User: The target is an NADH-dependent flavin reductase from the Terrabacteria group, and the binder is a 71-residue minibinder.

Target: MIDPREFRNTLGRFASGITIVSTVQEGEVHGMTANGFVSVSLDPPLVLVSIDHKTRMHQILPQTKTYGISILMHDQQQVSQHFAGRPQESTPEFFWHNDIPLIQDSLAYIVCDVVDEHPAGDHTLYIGRVNWISYREEEPLIFYGGKYRSLTKLEV

Starting binder: AIRFKIDDDEVLEAIYEKFENGIDEEDKEESEFTVDGNDVIIYANYNDMDLFDELLDKYGIDPILDGNIFI

Backbone model:
């Protein structure tokens, strides 16, 4: 038996970026902080997001069949906290690519159509076929050991 | 975060005590227990999210999750 706390601590040794998964249903934008994001394939260009069955996003994605990914910039900790459910007074700004919402001022963007859904325990993997990308030459927001971090350069 | 509704003060107090006593002191500043009317939001480190499972199940509460960091 694997203890859930120990399992999450183990996973936390794998430093990651942070994404916001976003979509629109009936004119309403839905966003969710996630780092269960994987680059899957170059040909065809595929990614996935792993979405917990207890989230609103799991109820929405099968209907909208599209999602945007905003890979967060080093100064977007508050955006990450907002879409992880920490109560805040203001909402982050969005911009739009072909009716898909994305988080303003992020490091990189991916827009895709859901082409497959694979239940995997208490999550579903939403495979996305990528149709648009954009990025900037800047530094990411990092998550490691349960805390938000920034990159440091190796000393020469 | 986990979100749920509760209108029973004794149940709410039991959950709050679990938050206060169950989350390690070093993680408290990155955690937040919020009540707005009957709406409760518990924002905690991913390591502490399972802390509430037994208690919520005992009282028949089925929460909604916001965010998805490391399963």
């Amino acid at each position: 038996m694997i203890d859930p706390r120990e399992f999450r601590n183990t996973l936390g040794r794998f430093a990651s970026g942070i994404t916001i998964v976003s979509t629109v249903q009936e004119g309403e934008v839905h966003g969710m902080t996630a780092n269960g994001f994987v680059s899957v394939s170059l040909d065809p260009p595929l990614v996935l997001v792993s979405i917990d069955h207890k989230t609103r996003m799991h109820q929405i994605l099968p209907q909208t069949k599209t999602y945007g990914i905003s890979i967060l910039m080093h100064d977007q900790q508050q955006v990450s906290q907002h879409f992880a459910g920490r109560p805040q007074e203001s909402t982050p700004e969005f911009f739009w690519h072909n009716d898909i919402p994305l988080i303003q001022d992020s490091l990189a963007y991916i827009v895709c159509d859901v082409v497959d859904e694979h239940p995997a325990g208490d999550h579903t993997l939403y495979i996305g076929r990528v149709n648009w990308i954009s990025y900037r030459e800047e530094e990411p927001l990092i998550f490691y050991g349960g805390k938000y971090r920034s990159l440091t350069k190796l000393e020469v | 975060a986990i979100r749920f509704k509760i209108d029973d003060d004794e149940v709410l107090e039991a959950i709050y005590e679990k938050f206060e006593n169950g989350i390690d002191e070093e993680d408290k500043e990155e955690s937040e227990f919020t009540v707005d009317g009957n709406d409760v939001i518990i924002y905690a480190n991913y390591n502490d999210m399972d802390l509430f499972d037994e208690l919520l199940d005992k009282y028949g509460i089925d929460p909604i999750l916001d965010g998805n960091i490391f399963i």

What does the site look like?

Model: It combines nonpolar target residues, including Phe7, Leu11 and Phe143, with the basic Arg5, Arg8 and Arg86. The binder lays its C-terminal tail against the nonpolar patch, its strands against target Ala84 to Pro87, and the loop after its third strand beside target Arg5 and Arg8. All structures and binding outcomes here are computed rather than measured. Each mutant is compared with the parent, the best binder so far.

User: What does p.Asp27Thr do?

Model: Predicted binding is about the same, so the parent stays. Asp27, in the binder's second helix, has no lasting target contact, and threonine only grazes target Lys147.

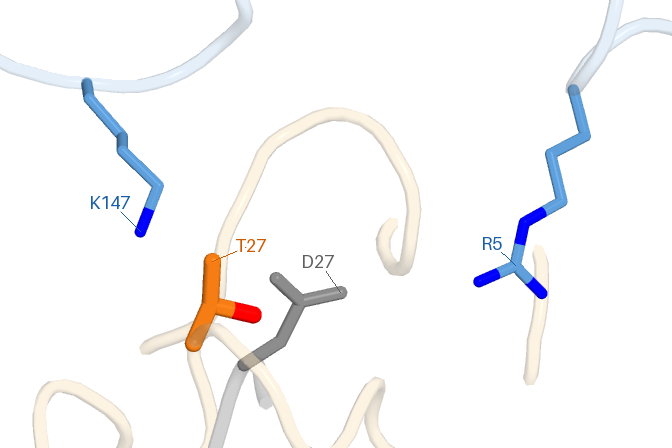
The p.Asp27Thr mutation with target Arg5 and Lys147, showing the old side chain in gray, the new one in orange and target residues in blue. In every panel, a dashed line is a polar contact in that particular model; the text counts only contacts that most of the models share.

User: And p.Tyr43His?

Model: It comes out behind in the prediction and is dropped. On the binder's third strand, tyrosine rests against target Ala84 and Arg86. Histidine keeps the arginine contact and hydrogen-bonds to the target's Gly85 backbone, but binder Thr34 and Ile41 lose their packing against target Pro87. The larger ring may seat the strands better.

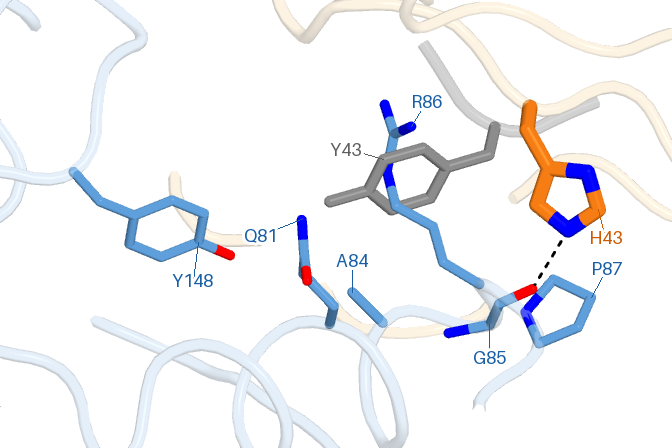
The p.Tyr43His mutation with target Ala84, Gly85, Arg86 and Pro87.

User: How does p.Gly67Asp fare?

Model: It is predicted to weaken binding and is discarded. This tail glycine lightly brushes several target residues, including Met32 and Thr55. Aspartate meets target Arg56, while binder Phe70 stops packing against target Asn35. A side chain here may disturb the tail's path.

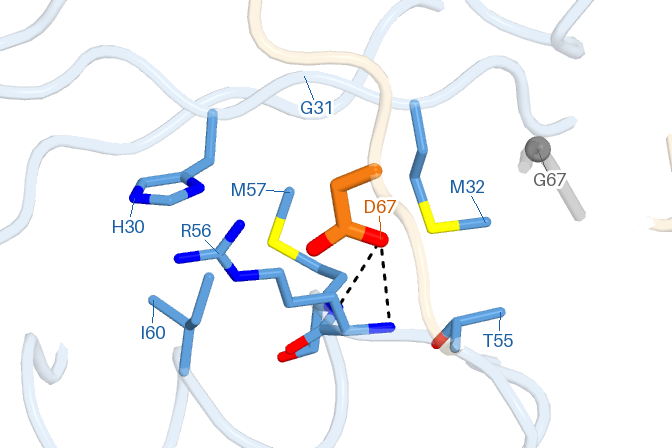
The p.Gly67Asp mutation with target Met32, Thr55 and Arg56, the old binder overlaid on the new pose.

User: What about p.Glu30Asp + p.Ile71Val?

Model: This mutant is predicted to bind better and becomes the parent. In the second helix, Glu30 only skims target Gln81 and Arg86, whereas Asp30 forms a salt bridge with target Lys147. At the tail's tip, valine gives up isoleucine's contact with target Leu11 but still meets target Phe7 and His123. The new charge pair may help, though neither mutation is tested alone.

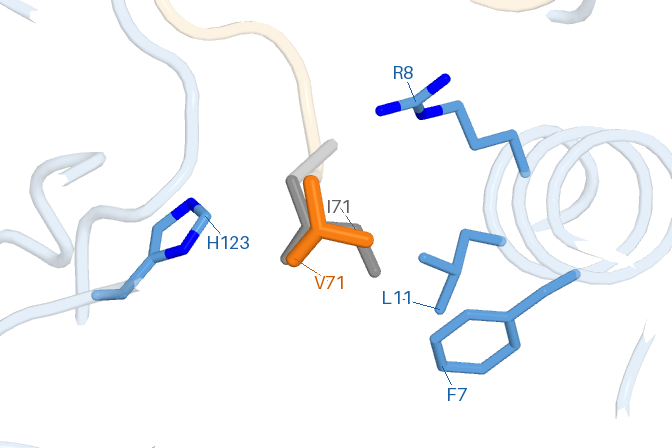
The p.Ile71Val mutation with target Phe7, Arg8, Leu11 and His123.

User: What happens with p.Asp50Ser?

Model: It comes out ahead in the prediction and is carried forward. In the binder's third helix, a salt bridge to target Arg8 becomes a hydrogen bond, and binder Tyr46 gains packing against target Gly12. A small polar side chain may let the neighboring loop settle while still engaging the arginine.

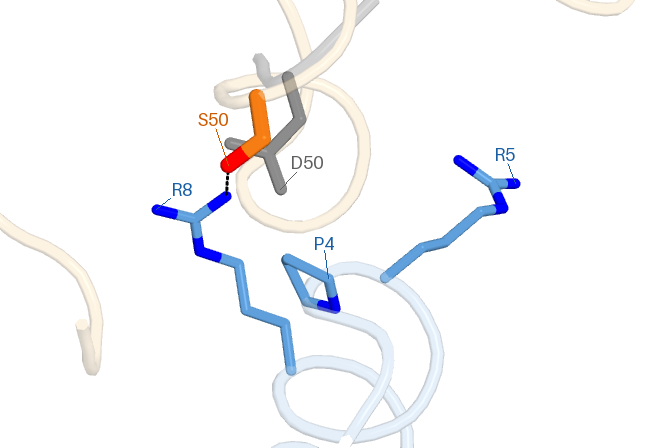
The p.Asp50Ser mutation with target Pro4, Arg5 and Arg8.

User: And p.Ala1Gln + p.Met49Ile + p.Asn68His + p.Phe70Ile?

Model: The mutant is predicted to bind far worse, so the parent stays. In the parent, Ala1 shares a backbone hydrogen bond with target Ala84, and Met49 hardly reaches target Arg8. In its tail, Asn68 hydrogen-bonds to target Thr33, Asn35, Asp52 and His123, while Phe70 covers target Leu11 and Gly12. The mutant cannot be placed reliably, so its contacts are unknown. Tail disruption is plausible, but no single mutation can be blamed.

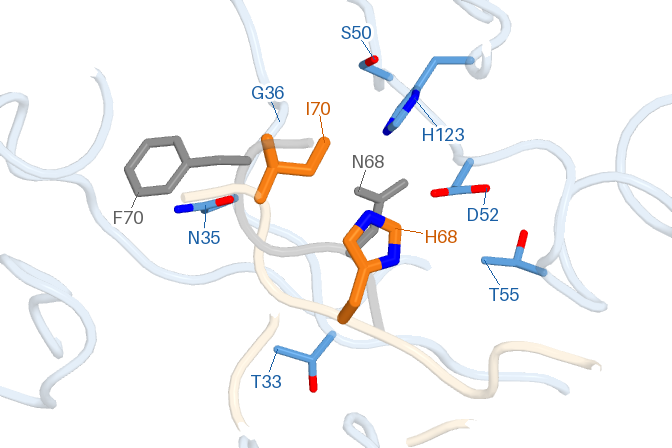
The p.Asn68His + p.Phe70Ile mutations with target Thr33, Asn35, Asp52 and His123.

User: How about p.Glu32Val + p.Ile41Leu?

Model: The pair falls behind in the prediction and is dropped. Both new strand residues contact target Pro87, as Ile41 does in the parent, but Glu32's salt bridge to target Arg86 disappears. Binder Asp30 switches from target Lys147 to that arginine. The net loss of a charge pair may contribute.

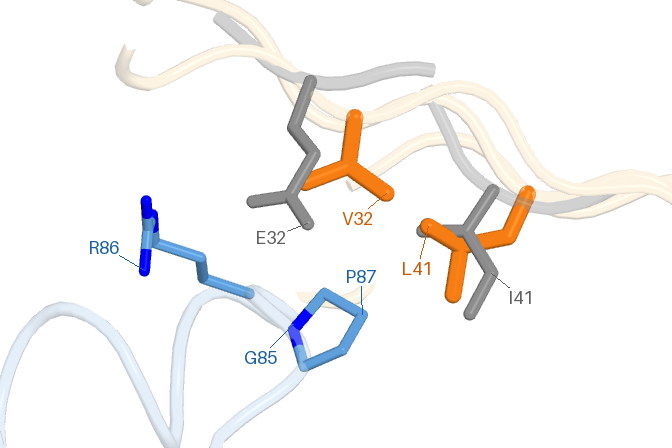
The p.Glu32Val + p.Ile41Leu mutations with target Gly85, Arg86 and Pro87.

User: What does p.Ala1Arg + p.Glu29Asp do?

Model: It is predicted to weaken binding greatly and is discarded. The parent's Ala1 lies against target Ala84 and Gly85, and the backbone of its helical Glu29 hydrogen-bonds to target Arg86. No dependable arrangement emerges for the mutant. A bulky positive residue might suit this basic region poorly, but the two effects cannot be separated.

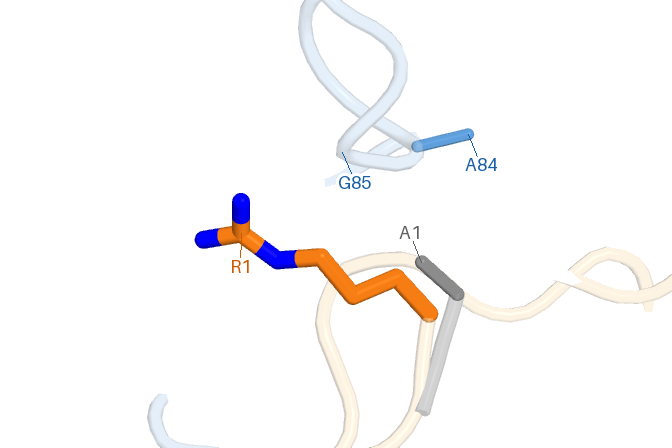
The p.Ala1Arg mutation with target Ala84 and Gly85.

User: And p.Ile41Gln + p.Asp48Gln + p.Ser50Leu + p.Asn68Tyr?

Model: This combination is predicted to bind worse and is not kept. Binder Gln41 trades packing against target Pro87 for a hydrogen bond to the target's Gly85 backbone, and Tyr68 in the tail adds packing against target Asp52 and Thr55. Binder Gln48 loses the salt bridge to target Arg5, while binder Leu50 touches target Arg8 without serine's hydrogen bond. Those polar losses may outweigh the gains.

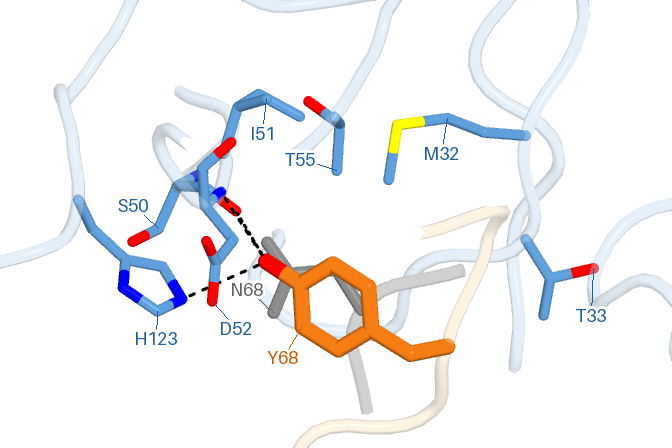
The p.Asn68Tyr mutation with target Met32, Asp52, Thr55 and His123.

User: What about p.Asn47Leu?

Model: It comes out behind in the prediction, leaving the parent in place. The loop asparagine hydrogen-bonds to target Asn9 and, through its backbone, to target Arg5. Leucine makes only a backbone hydrogen bond to target Arg8, suggesting a less securely anchored loop.

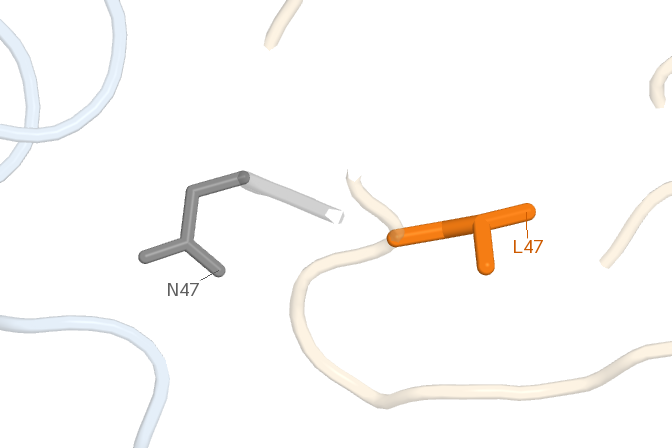
The p.Asn47Leu mutation, with the old binder overlaid on the new pose.

User: And p.Asn47Gly?

Model: The prediction puts it far behind, and it is dropped. Glycine loses asparagine's bonds to target Arg5 and Asn9 and holds no stable contact of its own. Added loop flexibility could explain why it costs more than leucine.

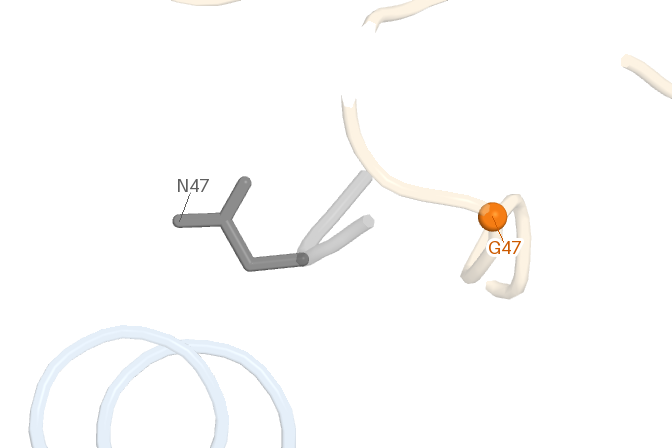
The p.Asn47Gly mutation, with the old binder overlaid on the new pose.

User: How does p.Arg3Leu + p.Ile69Val fare?

Model: It is predicted to bind much worse and is discarded. Position 3, on the binder's first strand, scarcely touches the target either way. In the tail, Ile69 contacts target Ala34, Asn35 and Phe143, but valine reaches only the phenylalanine. Lost packing is the likelier cause, though it is not isolated.

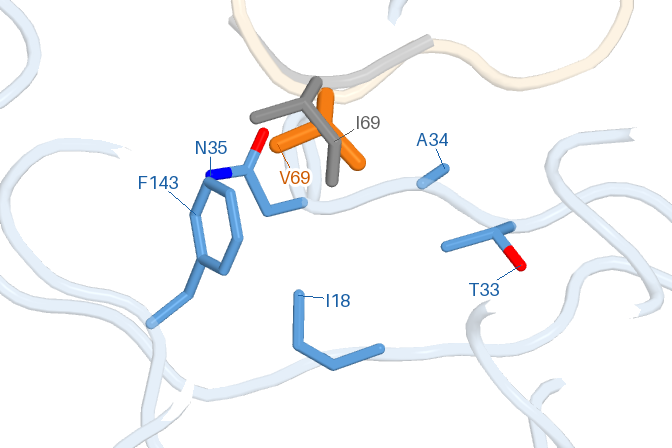
The p.Ile69Val mutation with target Ala34, Asn35 and Phe143.

User: What happens with p.Glu32Val + p.Asn47Leu + p.Asp48Phe + p.Ile69Leu?

Model: Together they are predicted to strengthen binding, and all four enter the parent. Binder Val32 replaces a salt bridge with packing against target Arg86 and Pro87. In the loop, Leu47 lies against target Arg8 and Asn9, and binder Phe48 against target Arg5, in place of hydrogen bonds and a salt bridge. The tail's Leu69 loses target Ala34 but gains target Ile18 and Thr33.

Arginine offers a hydrocarbon stem and a flat face as well as charge, which may explain why nonpolar partners work. Since p.Asn47Leu falls behind alone and p.Glu32Val does in a pair, their value may depend on the accompanying mutations.

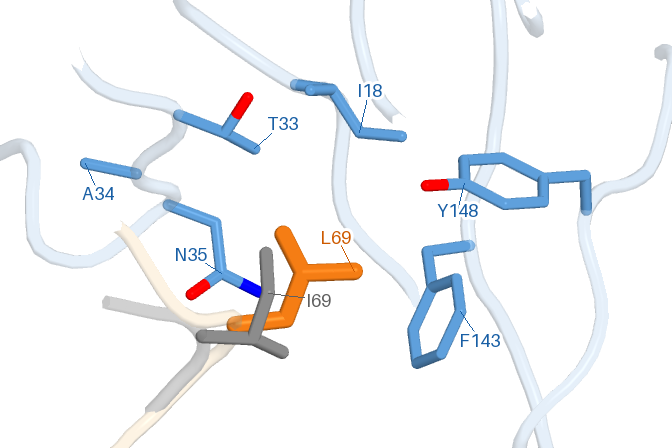
The p.Ile69Leu mutation with target Ile18, Thr33, Asn35 and Phe143.

User: What does p.Glu26Gly do?

Model: It comes out about level in the prediction and is not adopted. Neither residue at this second-helix position keeps contact with the target.

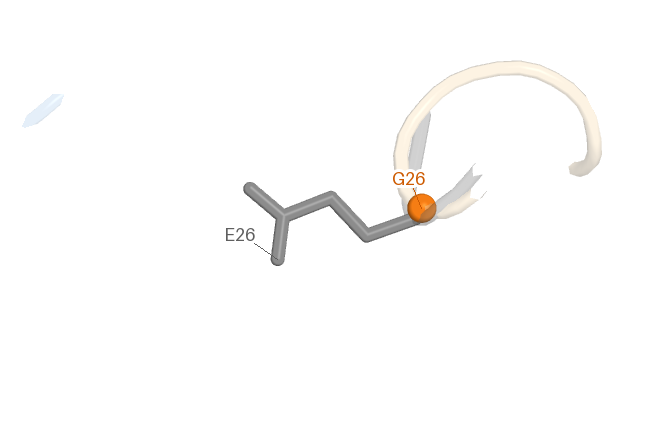
The p.Glu26Gly mutation in close-up.

User: And p.Thr34Met?

Model: Predicted binding hardly changes, so the parent stays. On the second strand, methionine rests against target Pro87, which threonine only brushes, but the added contact brings no clear benefit.

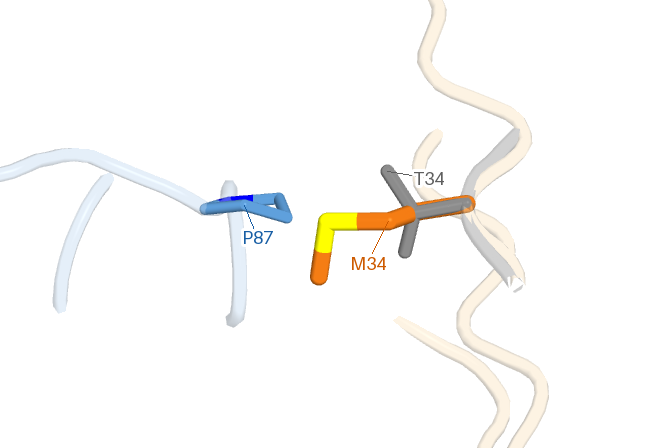
The p.Thr34Met mutation with target Pro87.

User: What about p.Phe48Met?

Model: This mutant is predicted to bind far worse and is dropped. Phenylalanine lies against target Arg5, and methionine also reaches target Pro4 and Arg8. However, binder Asp24 loses its salt bridge to target Arg5, and binder Asn45 and Tyr46 lose hydrogen bonds to the target backbone. The rigid ring may organize this region better than a flexible chain.

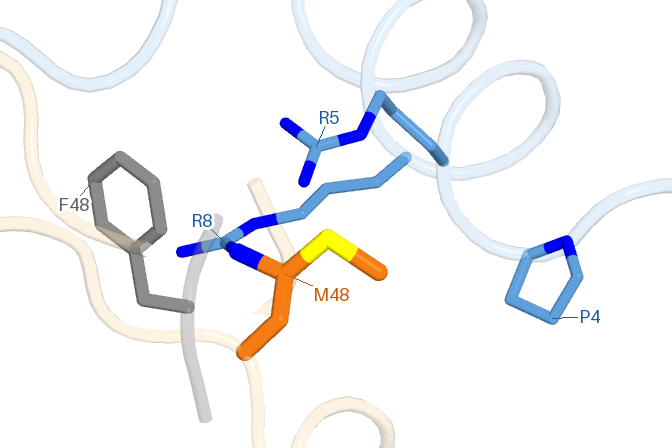
The p.Phe48Met mutation with target Pro4, Arg5 and Arg8.

User: Which design is best overall?

Model: The one carrying p.Glu30Asp + p.Glu32Val + p.Asn47Leu + p.Asp48Phe + p.Asp50Ser + p.Ile69Leu + p.Ile71Val. It is predicted to bind far better than the start, with a confidently modelled interface.

Final binder: AIRFKIDDDEVLEAIYEKFENGIDEEDKEDSVFTVDGNDVIIYANYLFMSLFDELLDKYGIDPILDGNLFV

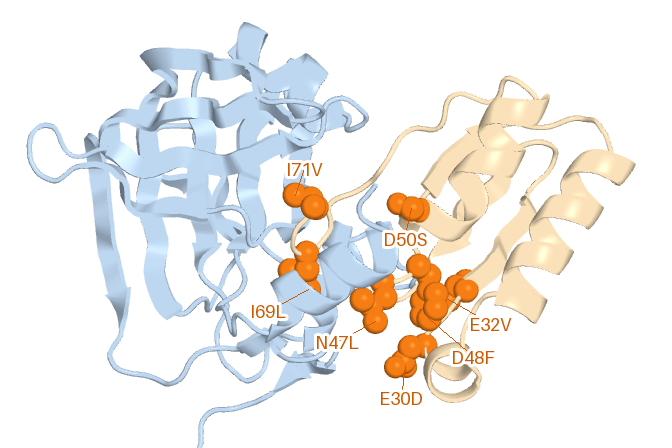
The final complex, with the target pale blue, the binder pale orange and side chains that differ from the start as orange spheres.

User: What does this target want from a binder?

Model: The predictions favor a hydrophobic tail, with Leu69, Phe70 and Val71 covering target Ile18, Phe143, Leu11 and Phe7, and binder Asn68 pairing with the target backbone. Beside target Arg5 and Arg8, they favor an aromatic ring at binder position 48, accompanied by Leu47, and a small polar residue at 50. Against target Ala84 to Pro87, they favor the binder's aromatic Tyr43 with nonpolar support at 32 and 41.

They argue against glycine at binder position 47, methionine at 48, histidine at 43 and aspartate at 67. Less certainly, because these changes come in combinations, they also discourage shrinking 69 or 70 and enlarging Ala1.